User: The target is a MaoC family protein from Conexivisphaera calida.

Target sequence: MSMAITLRAKDVMDKRVVLVDRSEPVSSALRRMLDSGIWSVVVTDDGRPTAVLTERDFVRMCLIRGCDGALSVPAGDVATSPLVTCGPDDPVGYVWKLMVERSVRRVYVVDEGAIVGRVTQTGLFQKLLETFIALSQLVSP

Starting minibinder: MSLKKEILLLIKLIKELIEYLDDDDDDDGDDGFTEDDEFMFPMMWILIEKYDEILEKVEKKVQ

This is the structural model for those sequences.
Amino acid sequence: MSMAITLRAKDVMDKRVVLVDRSEPVSSALRRMLDSGIWSVVVTDDGRPTAVLTERDFVRMCLIRGCDGALSVPAGDVATSPLVTCGPDDPVGYVWKLMVERSVRRVYVVDEGAIVGRVTQTGLFQKLLETFIALSQLVSP
Amino acid sequence: MSLKKEILLLIKLIKELIEYLDDDDDDDGDDGFTEDDEFMFPMMWILIEKYDEILEKVEKKVQ
Repeated sequence: MSMAITLRAKDVMDKRVVLVDRSEPVSSALRRMLDSGIWSVVVTDDGRPTAVLTERDFVRMCLIRGCDGALSVPAGDVATSPLVTCGPDDPVGYVWKLMVERSVRRVYVVDEGAIVGRVTQTGLFQKLLETFIALSQLVSP
Repeated sequence: MSLKKEILLLIKLIKELIEYLDDDDDDDGDDGFTEDDEFMFPMMWILIEKYDEILEKVEKKVQ
């Protein structure tokens, strides 16, 4: 009988995810990025996650449309990044494969329609590091 | 190589990989992977497989 042999998305995810409603101005999204230090936000439509908004999306909008009034544009109109998701029980190998296949560095964990975390490329290496450190302490020299 | 020594070598490798990576997980526009990312694909896959192998060995030792 094995304990939790396979690492799953919920075991490695970062629970800090910033959400903004699609109708909120992009200035609110950017302020949340600054306050949290998390430079991507999930844009929701009536609570349902639909897209990701990043600093790059805002810069792109300013280059195409100009910066006048740009901070007042609804977040939903600026967010162009795809929302790639997985379930909390999905094995980490599957999540990594999804990152490769979809060419994304982030996969958001959705449980019953709600975002509960995100798995990122760098975060996955960091979680594996923490896990191996813990395993090393269970084994005698 | 002992199990503990194997784990410690993997820890050292992962630390080096983390320092090599720029923390740009939130920087997302065009998410096309670079040549550096293509190196990282097999490395992560190897580490995941090693985790499964090592966990199995650890479970045998503590049971």

All structures and binding effects here are computed, not measured.

Round 1 makes binder substitutions K4->F, D28->E, D30->E and D37->G. K4 hydrogen-bonds to target S136 and V139, D30 grazes R56, and D28 and D37 pair with R106 and R105. Would this disrupt binding?

Reply: No, predicted binding looks undisturbed, so the start remains the working design. F4 rests against target S136 and V139, while E28 pairs with R56 and R105, perhaps offsetting the lost salt bridges.

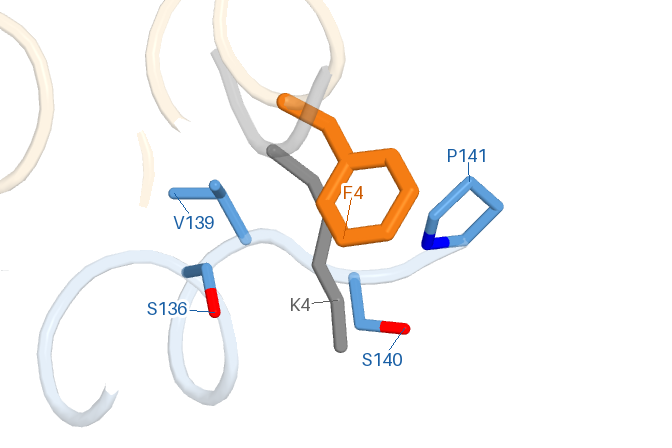
K4->F beside target S136 and V139, with the old side chain gray, the new orange and target residues blue. Only one of the repeated predictions is pictured each time, with dashes for its possible hydrogen bonds; only those that persist from model to model count as bonds in the text.

User: Round 2 tries L3->K, L10->F, D23->E and D24->N. The first-helix leucines touch target V139 and F132; the loop aspartates contribute little contact. Weaker or stronger?

Reply: Far weaker, by prediction. No reliable complex emerges, so contacts cannot explain why.

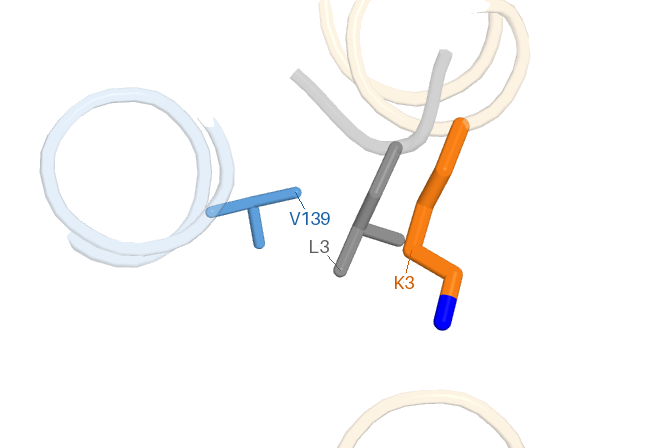
L3->K with target V139.

User: Round 3 pairs L10->I, against target F132, with D25->E, whose aspartate hydrogen-bonds to target R106, T120 and T122. Is affinity gained or lost?

Reply: Neither; modelled affinity is conserved. I10 still meets target F132, and E25 gives up those bonds, suggesting they are dispensable.

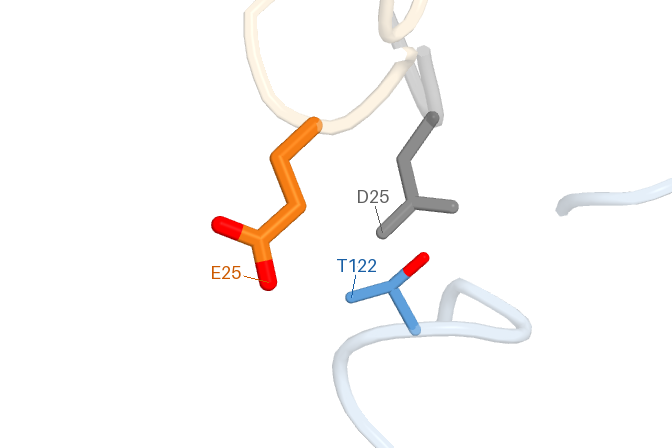
D25->E near target T122, with the old binder overlaid on the new pose.

User: Round 4 brings I11->Y, L55->W, V58->L and E59->Y. I11 contacts target L129, F132 and I133. In the second helix, L55 meets target I5, V58 meets L135, L138 and V139, and E59 skims I5. A stronger or weaker candidate?

Reply: Much weaker, the prediction suggests. W55 and Y59 touch target I5, but Y11 loses F132 and L58 keeps only V139. Reshaping this hydrophobic face may spoil its fit.

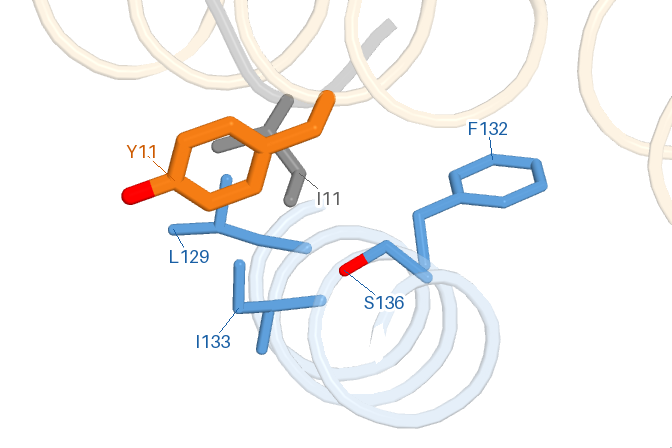
I11->Y among target L129, F132 and I133.

User: In round 5, would D27->Q and D30->Q disrupt binding? Both loop aspartates only brush target arginines.

Reply: No, binding is expected to hold. Neither glutamine engages the target much, so these charges seem unnecessary.

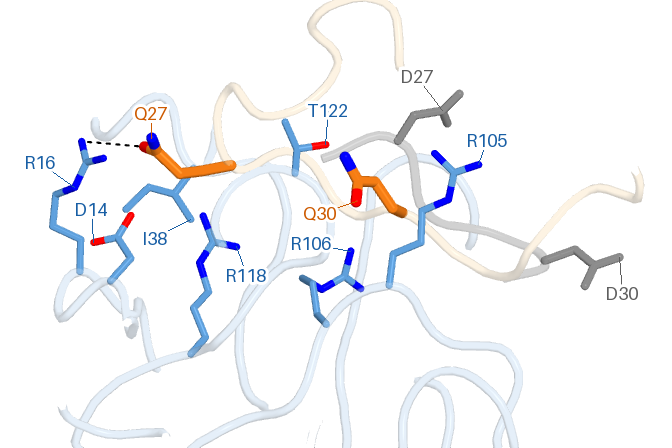
D27->Q and D30->Q with target R105, R106 and R118, the old binder overlaid.

User: Round 6 tries D26->S and D31->G. D26 bonds with target W39, S40 and R118; D31 has no lasting partner. Weaker or stronger?

Reply: Neither, as computed. The S26 backbone bonds to target R56, and binder D24 takes over bonds from D25, so the loop apparently compensates.

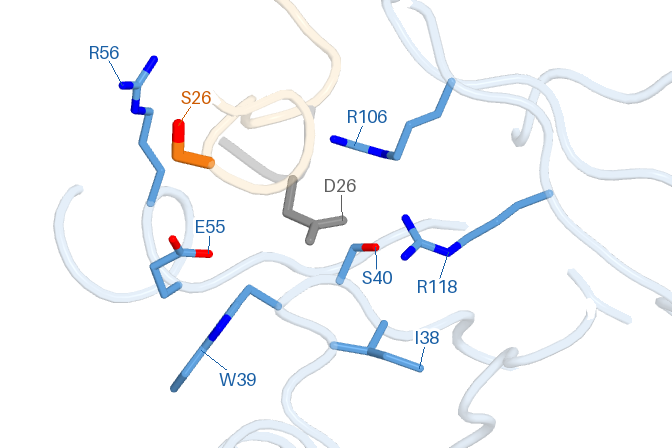
D26->S with target W39, S40, R56 and R118.

User: Round 7 combines D27->W, near target arginines, with W45->N, whose ring lies against target G93 and W96. Does affinity rise or fall?

Reply: Neither; predicted affinity holds. N45 hardly reaches target W96, but W27 settles against R56 and R105, possibly balancing that loss.

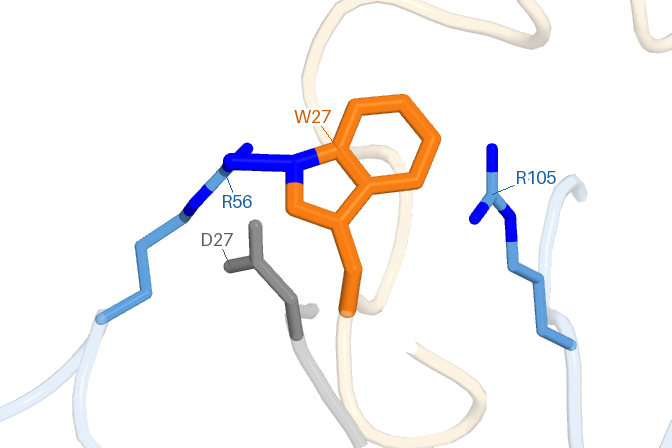
D27->W beside target R56 and R105.

User: Round 8 makes D30->E and G32->K in the loop. D30 skims target R56 and R60, and G32 skims S103. Is this candidate stronger or weaker?

Reply: Stronger in the prediction, and it becomes the working design. E30 contacts target R60, though near the like-charged D57, while K32 stays peripheral. Binder D27 gains bonds to target W39 and S40, so loop rearrangement may be responsible.

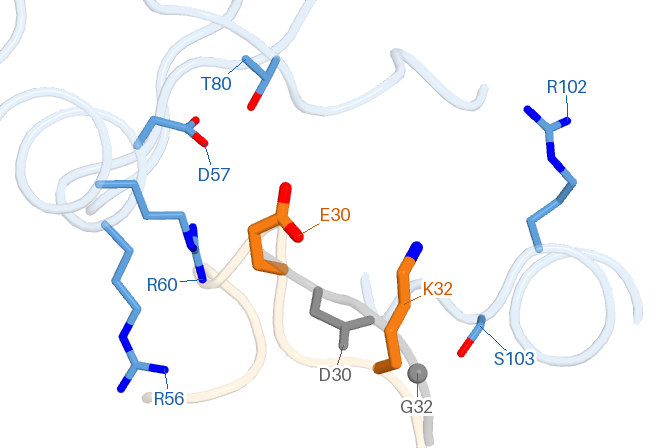
D30->E and G32->K with target R56, D57, R60 and S103.

User: Round 9 introduces I14->S and I18->L. I14 touches target L128, L129 and F132; I18 touches F125, Q126 and L129. Would binding be disrupted?

Reply: Yes, modelled binding weakens. L18 retains its partners, but S14 keeps only target L129. Small, polar serine probably covers this greasy patch poorly.

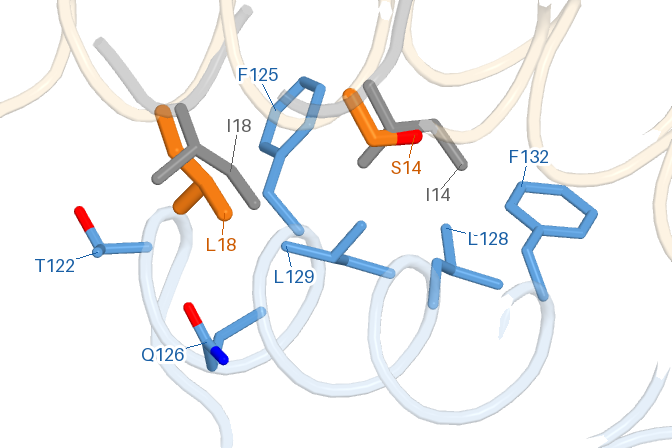
I14->S and I18->L facing target F125, L128, L129 and F132.

User: Round 10 tries L8->Y, D27->W, I48->S and I54->M. L8 grazes target S136, D27 bonds with W39, S40, R106 and R118, I48 meets W96 and F125, and I54 meets F132. Weaker or stronger?

Reply: Predicted to be far weaker. Y8 and S48 lack stable contacts, W27 trades its bonds for target R56, and M54 keeps F132. Uncovering the aromatics beside position 48 is a plausible cause, though not isolated.

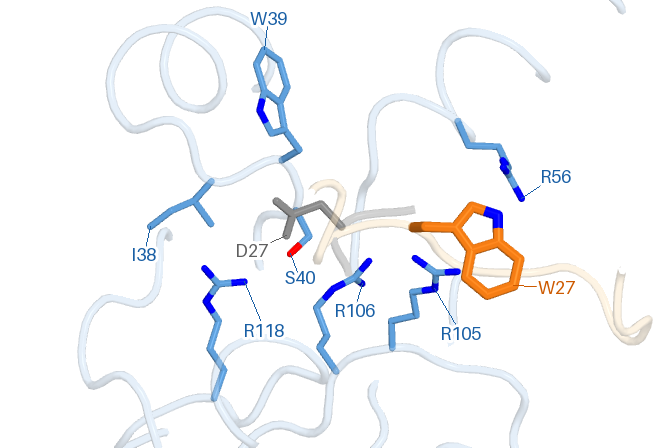
D27->W with target W39, S40, R56 and R118.

User: Round 11 makes I11->G and L55->H, replacing side chains against target L129, F132 and I133, and against I5, respectively. Is affinity gained or lost?

Reply: Much of the computed affinity is lost. G11 scarcely reaches target L129, and H55 shifts to A4. Glycine removes hydrophobic contact and may also loosen the helix.

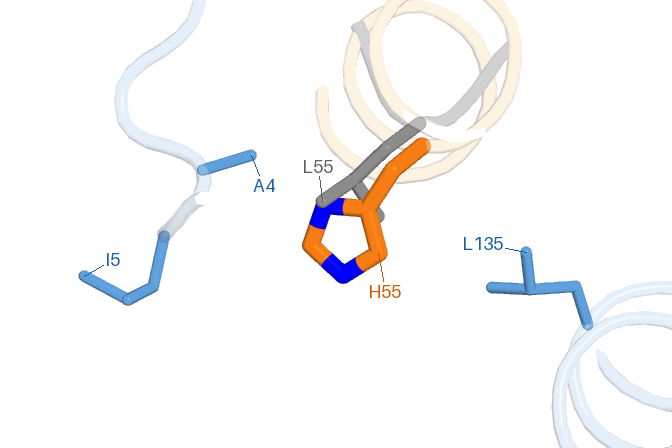
L55->H near target A4, I5 and L135.

User: Round 12 pairs L17->V with M44->I. Both old residues touch target F125, and M44 also touches W96. A stronger or weaker candidate?

Reply: Weaker, it seems from the prediction. Those partners remain, so the contacts give no clear reason; beta-branched side chains may suit these helices less well.

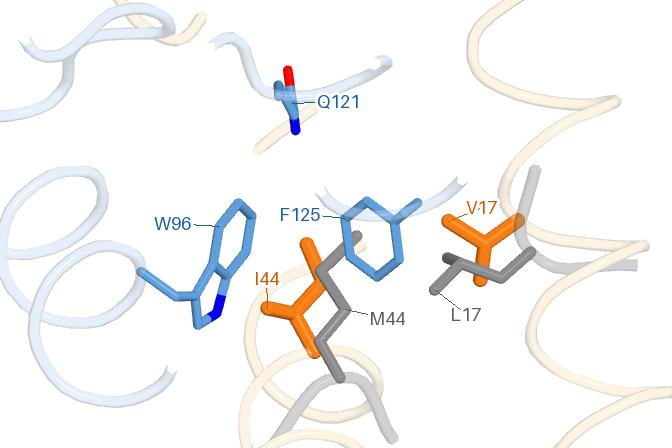
L17->V and M44->I with target W96, Q121 and F125.

User: Round 13 combines I18->L, D25->E, Y51->S and E59->L. I18 meets target F125, Q126 and L129, D25 meets R105, and E59 brushes I5. Y51 spans target T6, L7, L128, T131, F132 and L135. Would this disrupt binding?

Reply: No, predicted binding improves, and all four enter the working design. L18 keeps target F125 and Q126, E25 disengages, S51 touches L128 and F132, and L59 rests on I5. Less bulk at 51 and a nonpolar 59 might seat the helix better, but neither is tested alone.

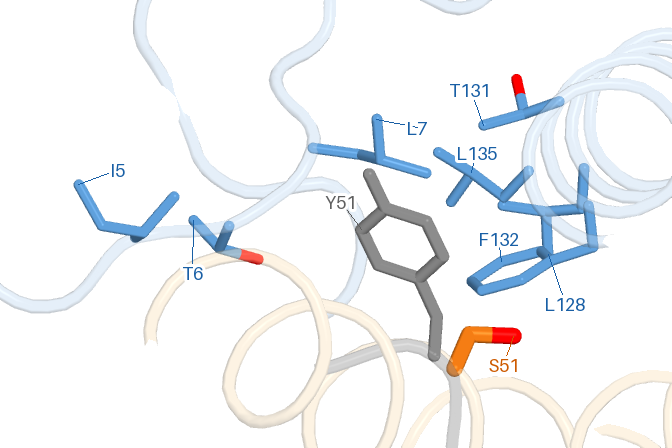
Y51->S among target L7, L128, F132 and L135.

User: Round 14 tries F33->L and D37->L. F33 nestles among target W96, M99, S103, V104, R105 and Q121; D37 bonds with R105 and Q121. Weaker or stronger?

Reply: Weaker, as modelled. Both leucines make only glancing contact, likely replacing neither the ring's broad surface nor the salt bridge.

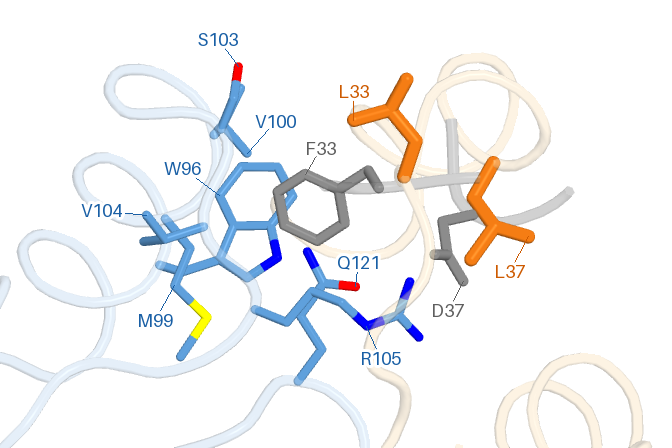
F33->L and D37->L with target W96, M99, R105 and Q121.

User: Round 15 makes L17->V, against target F125, and L55->W, against target I5, T6 and L7. Does affinity rise or fall?

Reply: Predicted affinity falls, although W55 adds target T131 and L135 and V17 keeps F125. Binder D31 loses bonds to target R105 and R106, which may contribute. Both substitutions also appeared in earlier losses.

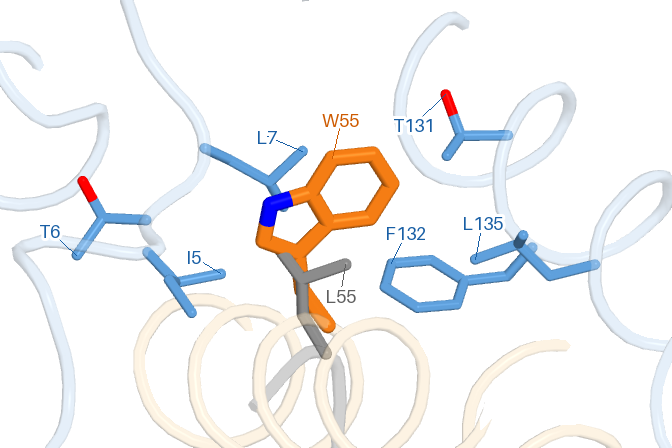
L55->W beside target I5, L7, T131 and L135.

User: Round 16 brings S2->F, L3->I, F41->Y and S51->W. S2 skims target P141, L3 touches V139, F41 meets W96 and V100, and S51 meets L128 and F132. Is this candidate stronger or weaker?

Reply: It is expected to be much weaker. F2 and I3 hold no contacts, Y41 keeps target V100 but only a backbone bond to W96, and W51 reaches L7, T131, F132 and L135. Its bulk may shift the binder, though the other substitutions could matter as much.

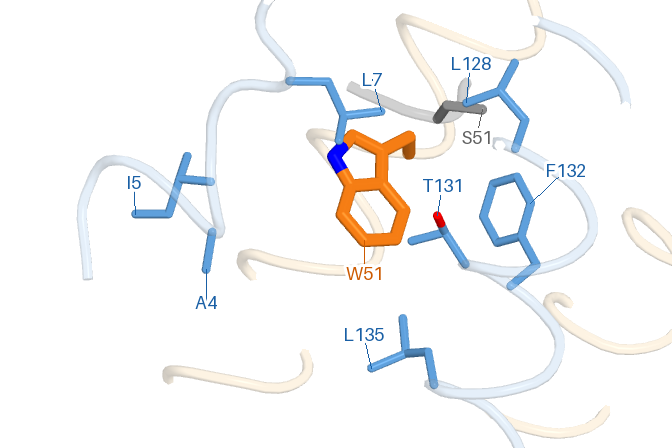
S51->W among target L7, T131, F132 and L135.

User: Which design is best overall?

Reply: The predictions favor the round 13 design, carrying I18->L, D25->E, D30->E, G32->K, Y51->S and E59->L: MSLKKEILLLIKLIKELLEYLDDDEDDDGEDKFTEDDEFMFPMMWILIEKSDEILEKVLKKVQ

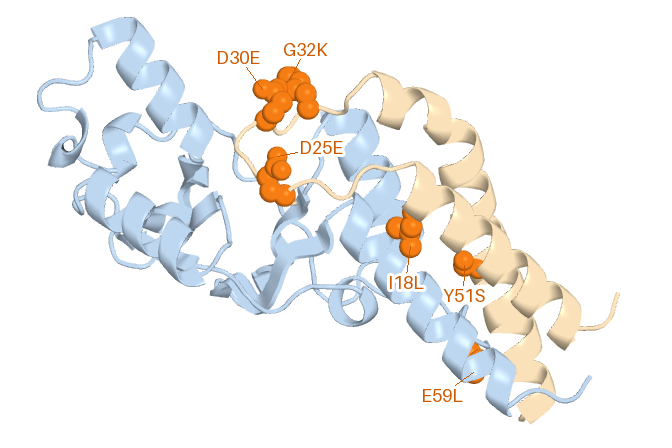
The final complex, with the target pale blue, the binder pale orange and substituted side chains as orange spheres.

User: What does this target want from a binder?

Reply: The predictions favor a hydrophobic face across both helices. Binder I7, L10, I11, I14, L17 and L18 follow the target helix from F125 to S136. Binder F41, M44 and I48 surround target W96, while L55 and L59 cover I5. They also favor keeping aromatic F33 together with acidic D37 beside target R105, and a small residue suffices at binder position 51. The loop's acidic stretch tolerates many changes.

They disfavor designs with glycine or serine replacing the isoleucines at 11, 14 or 48, valine at 17, or larger rings at 11, 51 or 55. Each came with other substitutions, so the individual preferences remain inferences.